The starting design was a 64-residue minibinder that lay against a HAD domain-containing protein from Burkholderiaceae, touching it with two helices. All structures and binding effects described here came from computational prediction, not laboratory measurement.

Target sequence: MLLFLDFDGVLHPFRERHTRPFCDLPSFEAVIRSAAAASIVVASSQREGRTLAELRAPFTADIAARIVGATPVLPLTSAADLAGSRHREILAYLGTHPAGEWIAVDDDATLYAPGLANLLLCDDGFGPREAARLAGRLAGISE

Starting binder sequence: NEDLIRSLQKFAILQLDKLAEKLKEGKEEALELREKASYAKDPEEFLRLYEEAADFIEEMERRQ

Predicted starting complex, target first:
């Protein structure tokens, strides 16, 4: 299973990304640690201009080892192209890295097709509600 | 649509973050101007404040 992970608005609230960077990361890592089969692909805008090693750096070593890549950066030619954009980047990654199942963890539904079942939509951070939903998705897996 | 506008504003704010991180001088002021744009009350105010932040960053880059 591949988990496509946004950072800003997920691993910290969007407006707190500089004052409390990765403040919700321990909650996210606790869920991933319980799910041995999940591999992480970075979908965050932070992947632009950073190496995989740099993207891994905030994570603890056992979770960092599960970060296997980042989605391609696809060009945006107009403001309208922002809608669905992260979803297209995920599909491009899957085109060269086939997976049986995948989930996206993100705070911005505009970046995905409407009503996408594969999207776990976070409410500006990763708290107990997000943790329970992700744990249920990963344990119920394939439901 | 208001959801797309909000998403575009987040995208623009994240670009300012990247530019400000590269500054040798004026980074704190650049981030303060970016923060004012982040709290703009409507899209017109957002654009004005965003352009002020971008202009400041461009000026600081020229000094480097």

The binder's first helix supplied most of the interface. Its Leu8 and Phe11 rested against a nonpolar patch formed by target Leu76, Ala79 and Leu82, while its Lys10, Ile13 and Leu14 gathered around target Phe14. Polar contacts ran alongside, and the second helix met target Arg15, Arg17 and His18. Each step altered the incumbent, the best design up to that point, and was compared with it.

The first step changed leucine 4 to valine, which our model suggested would hinder recognition of the target. On the first helix, Leu4 had brushed target Ala79, Ala80, Leu82, Ala83 and Thr110, whereas the shorter valine grazed only Thr110. Binder Ser7 gained a hydrogen bond to that threonine, but binder Asp17 lost touch with target His18.

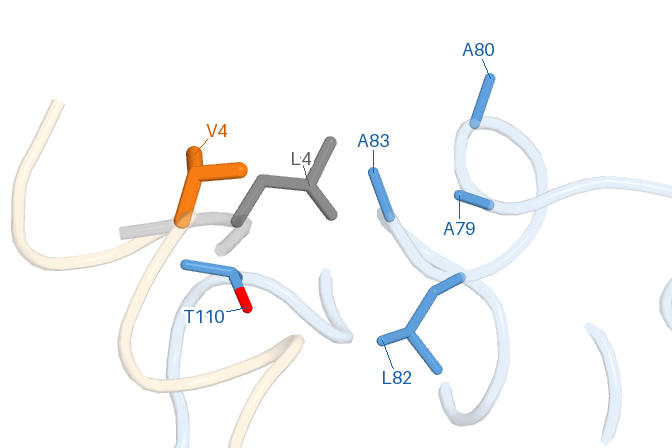
Leucine 4 to valine near target Ala79, Ala83 and Thr110, with the old side chain gray, the new one orange and target residues blue. Throughout, dashed lines are the polar contacts of just the one model drawn; the text follows the consensus of the predictions, so the two can differ.

After serine 7 to alanine and lysine 18 to tyrosine, predicted binding moved sharply downward. Ser7 had hydrogen-bonded to target Asp108, and Lys18 had formed a salt bridge with target Glu48. The pair removed both the hydroxyl and the charge, and the binder could not be placed reliably. Their separate effects were unresolved.

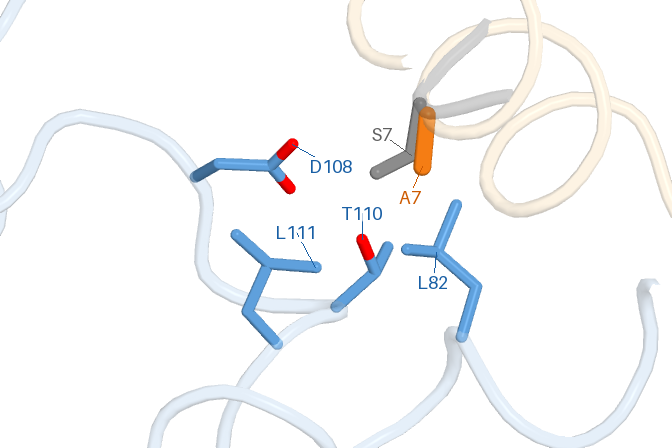
Serine 7 to alanine near target Asp108 and Thr110.

On the next prediction, leucine 14 to serine would make binding weaker. Leu14 had lain against target Phe14 and Arg17, and with serine the binding position became uncertain. A small polar side chain probably left too little surface to cover the aromatic ring.

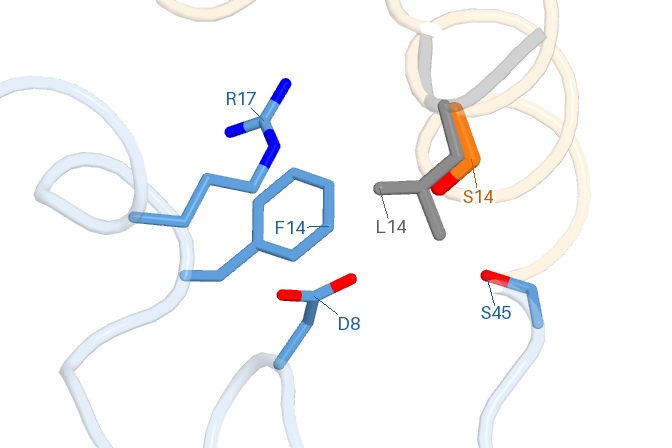
Leucine 14 to serine near target Phe14 and Arg17.

Carrying aspartate 17 to serine, the design was expected to bind far more weakly than the incumbent. Asp17 had paired with target Arg17 and rested against target His18. Serine lacks the charge and reach for that salt bridge, which may explain why no dependable complex emerged.

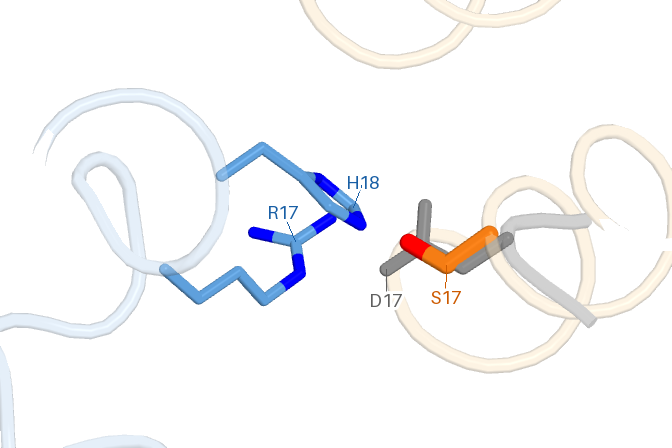
Aspartate 17 to serine, overlaid on the earlier pose, near target Arg17 and His18.

With leucine 8 to isoleucine and phenylalanine 11 to tyrosine, the modelled complex was likely tighter. The partners stayed the same: Ile8 met target Ala79 and Leu82, and Tyr11 met target Leu76 and Leu82. A subtly better fit was possible, but the contacts did not explain the gain or assign it to either replacement. Both were carried forward.

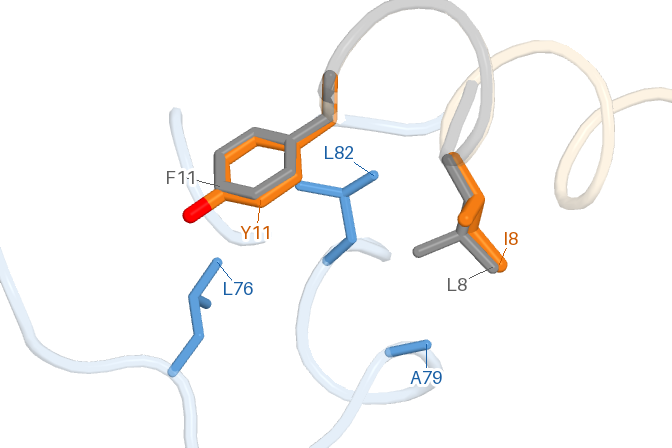
Leucine 8 to isoleucine and phenylalanine 11 to tyrosine near target Leu76, Ala79 and Leu82.

Our model suggested that arginine 34 to tryptophan, on the second helix, would impair recognition. Arg34 had sat close to the like charge of target Arg17, but had also hydrogen-bonded to target His18. Tryptophan only skimmed both. Although binder Asp17 and Leu31 made new contacts with His18, removing the repulsion apparently did not repay the loss of arginine's hydrogen bond.

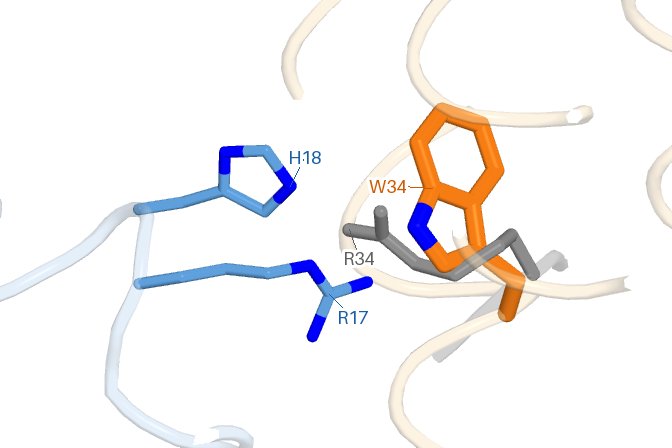
Arginine 34 to tryptophan near target Arg17 and His18.

Per the model, tyrosine 39 to lysine moved binding downward. The Tyr39 ring had leaned on target Arg15, while lysine found no lasting partner. Aromatic rings make good surfaces for arginine, and a flexible side chain of like charge was probably a poor substitute.

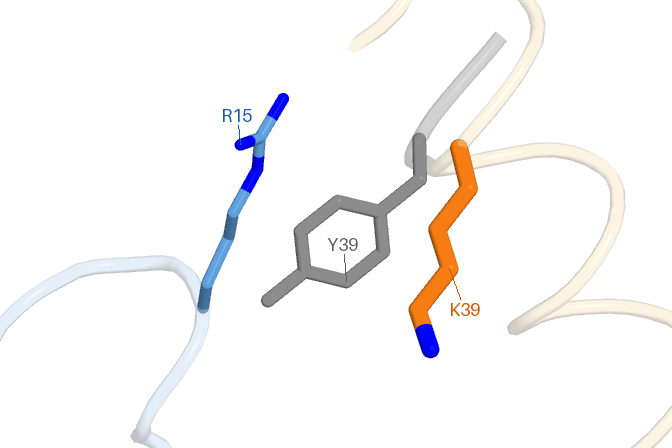
Tyrosine 39 to lysine near target Arg15.

Changing glutamate 35 to glutamine was predicted to make binding stronger. Glu35 had scarcely reached target Arg15, whereas Gln35 hydrogen-bonded to its backbone. An amide can donate a hydrogen bond as a carboxylate cannot, which plausibly mattered more here than opposite charge. Binder Asp17 also gained a hydrogen bond to target His18, and binder Leu31 settled against that ring. This variant became the incumbent.

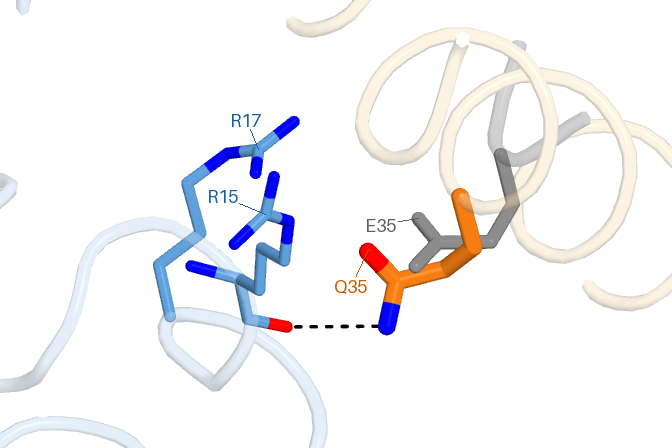
Glutamate 35 to glutamine near target Arg15 and Arg17.

Carrying lysine 10 to tyrosine and leucine 31 to glutamine, the design was probably a much weaker binder, according to the model. Lys10 had lain along target Phe14 and formed a salt bridge with target Asp107, while Leu31 had touched target His18. Neither new residue held a consistent contact, and the binder adopted a different pose. Either loss could have been responsible.

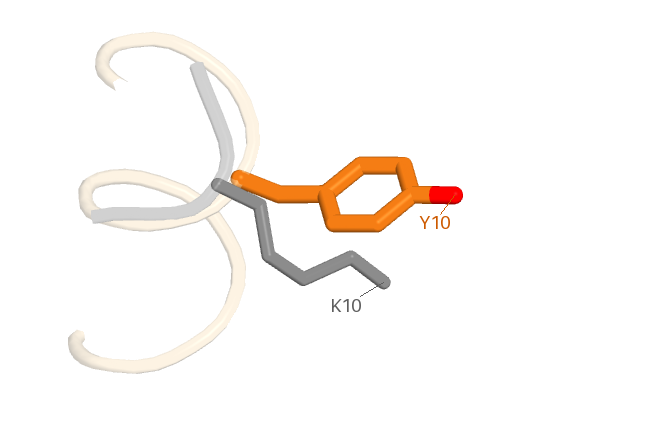
Lysine 10 to tyrosine, with the old binder overlaid on the new pose and no target residue near enough to draw.

The complex bearing lysine 18 to leucine was computed to be tighter than the incumbent's. By then Lys18 merely rested against target Glu48, without its original salt bridge, so there was little charge pairing to lose. Leucine kept the contact, binder Gln15 gained a hydrogen bond to Glu48, and binder Leu14 reached target Ser45. The benefit may have come through these neighbours, and Leu18 was retained.

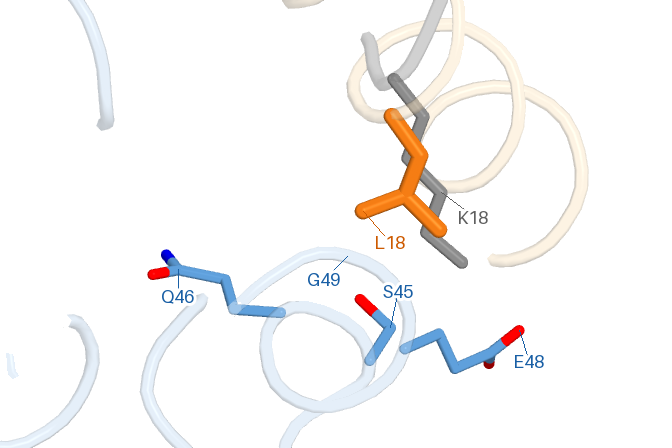
Lysine 18 to leucine near target Glu48 and Gly49.

Our model suggested that leucine 4 to asparagine would greatly hinder recognition. In the incumbent, Leu4 sat against target Ala83 and Thr110, and with asparagine no reliable arrangement was found. A polar amide presumably suited their methyl groups poorly.

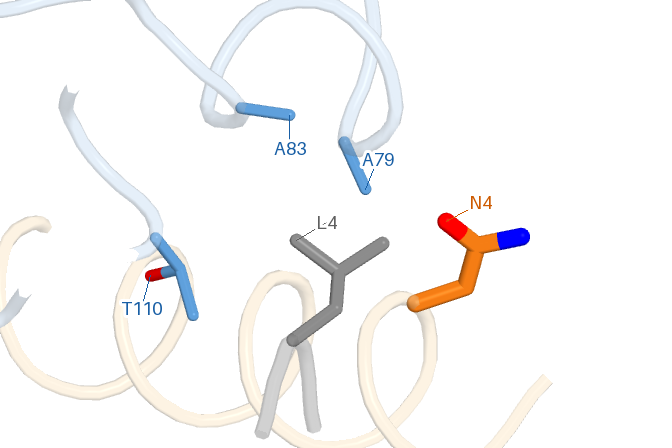
Leucine 4 to asparagine near target Ala79, Ala83 and Thr110.

After isoleucine 13 to valine and leucine 14 to tyrosine, modelled binding fell steeply. Both original residues had touched target Phe14, and Leu14 had also fitted against target Asp8 and Ser45. The variant had no trustworthy placement. Tyrosine may have crowded the site, or valine may have covered too little of the ring.

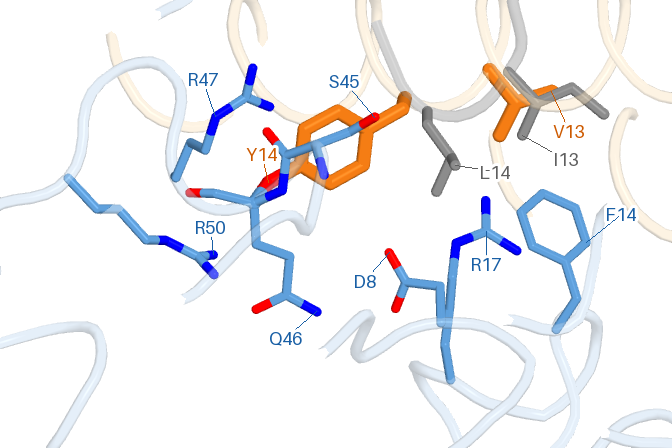
Isoleucine 13 to valine and leucine 14 to tyrosine near target Asp8, Phe14 and Ser45.

On the following prediction, serine 7 to lysine and leucine 14 to lysine would make binding far weaker. Ser7's bond to target Asp108 and Leu14's fit against target Phe14 gave way to an uncertain pose. Although each position had a target aspartate nearby, long charged side chains seemed ill suited to at least one of them.

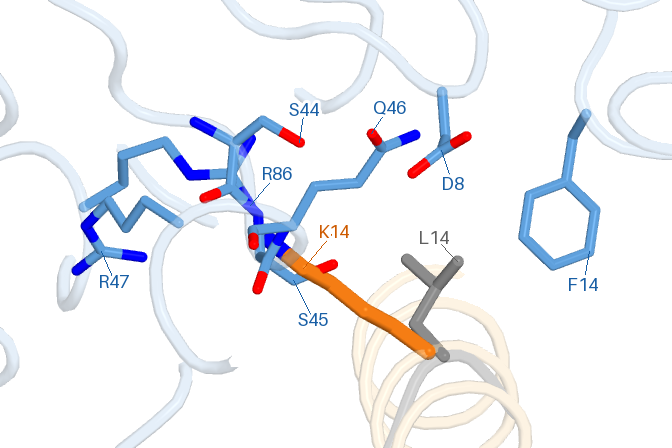
Leucine 14 to lysine, overlaid on the earlier pose, near target Asp8, Phe14 and Ser45.

Carrying glutamine 15 to histidine and serine 38 to glutamine, the binder was expected to be much weaker than the incumbent. His15 did not keep Gln15's hydrogen bond to target Glu48. Gln38 traded serine's backbone hydrogen bond with target Arg15 for contact with target Phe14 and Arg15 and a bond to target Arg17. Binder Tyr11 also left target Leu76 for Arg86 and Leu111. The new contacts apparently could not offset the disruption, though neither replacement was tested alone.

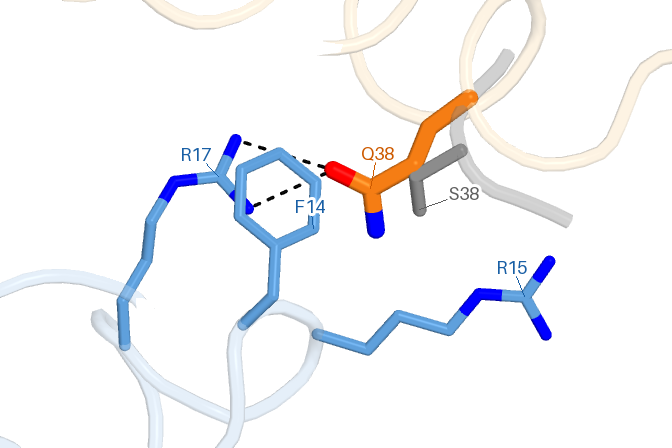
Serine 38 to glutamine near target Phe14, Arg15 and Arg17.

With leucine 31 to isoleucine, the predicted complex was likely tighter. Both side chains rested on target His18, while binder Leu14 exchanged its contact with target Ser45 for one with target Arg17. Different branching may have adjusted how the helices sat, but the contacts gave no clear reason. Ile31 joined the incumbent.

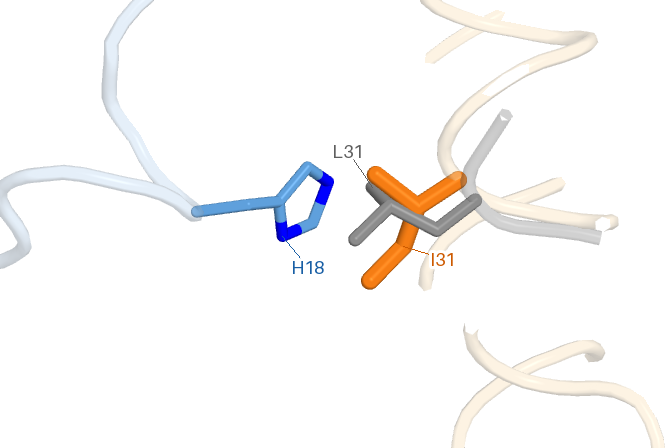
Leucine 31 to isoleucine near target His18.

Our model suggested that serine 7 to tyrosine would severely impair recognition. Ser7 had nestled against target Thr110 while bonding to target Asp108, and the variant could not be positioned with confidence. Tyrosine also has a hydroxyl, but its ring probably demanded too much room and held that group too far out.

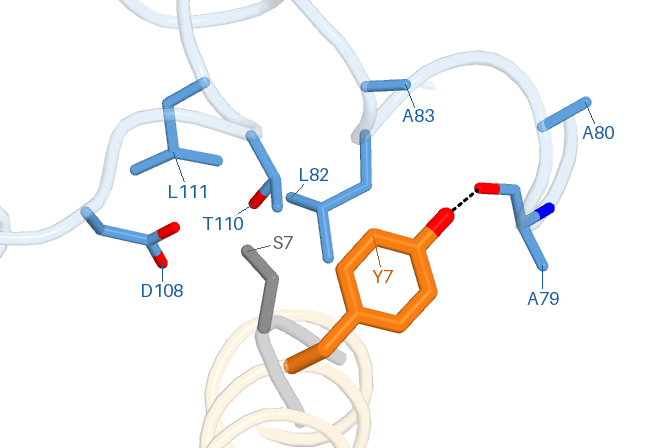
Serine 7 to tyrosine near target Leu82, Asp108 and Thr110.

Per the model, serine 7 to tyrosine together with aspartate 17 to leucine sent binding far downward. The pair removed the groups that had bonded to target Asp108 and Arg17, and the pose was again unsettled. Since Tyr7 alone had caused a large predicted loss, this said little about Leu17.

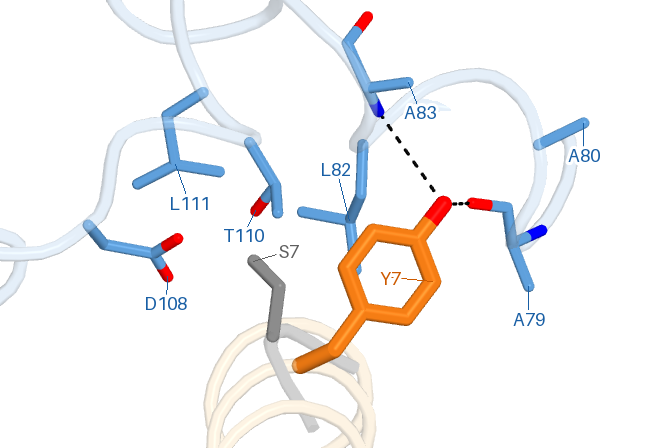
Serine 7 to tyrosine near target Asp108, Thr110 and Leu111.

Leucine 4 to valine, now made in the updated incumbent, was predicted to leave binding about the same. Valine gave up target Ala83 and only grazed target Thr110, while binder Ser7 again gained a hydrogen bond to that threonine. The contacts did not clearly show why the replacement cost less than before. The incumbent kept Leu4.

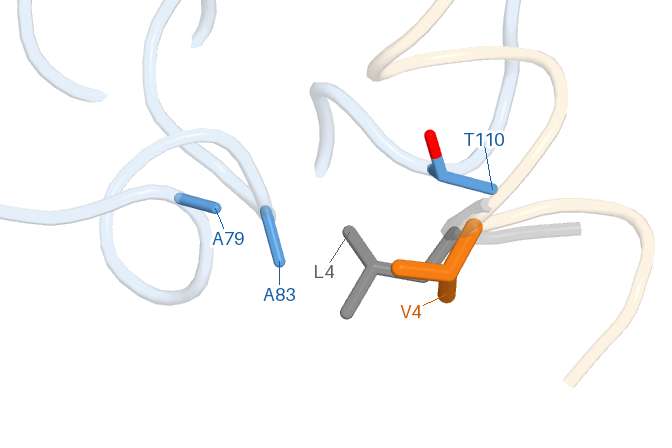
Leucine 4 to valine near target Ala79, Ala83 and Thr110.

The best design overall carried Ile8, Tyr11, Leu18, Ile31 and Gln35. It was predicted to bind far better than the start, with a confidently modelled interface that also included a salt bridge between binder Glu21 and target Arg50.

Final binder sequence: NEDLIRSIQKYAILQLDLLAEKLKEGKEEAIELRQKASYAKDPEEFLRLYEEAADFIEEMERRQ

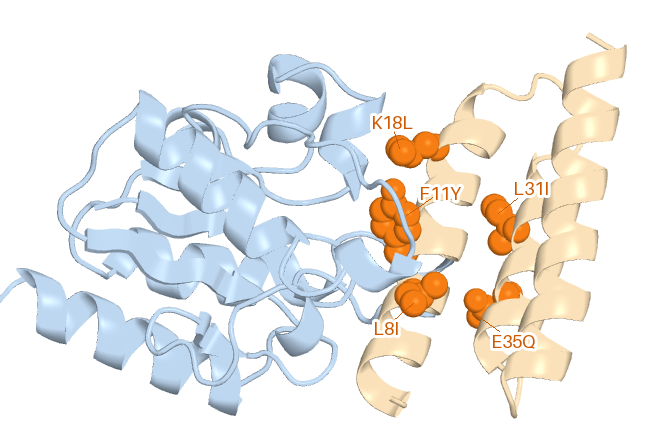
The whole final complex, with the target pale blue, the binder pale orange and side chains differing from the start as orange spheres.

For this target, the predictions favored nonpolar surface on the first helix: leucine at binder position 4 against target Ala83 and Thr110, the Ile8 and Tyr11 pair against the target's Leu76, Ala79 and Leu82 patch, and leucine at 14 against target Phe14. Leucine also outperformed lysine at 18. Among polar contacts, they favored keeping a small serine at 7 for target Asp108 and aspartate at 17 for target Arg17. Binder Lys10, Ile13, Gln15 and Ser38 looked worth preserving too, although they were changed only in pairs.

On the second helix, the predictions favored isoleucine at 31 and arginine at 34 near target His18, with glutamine at 35 for the backbone of target Arg15 and tyrosine at 39 to lie against that residue. They argued against asparagine at 4, bulk at 7, polar replacements at 14, losing the charge at 17, tryptophan at 34 and lysine at 39.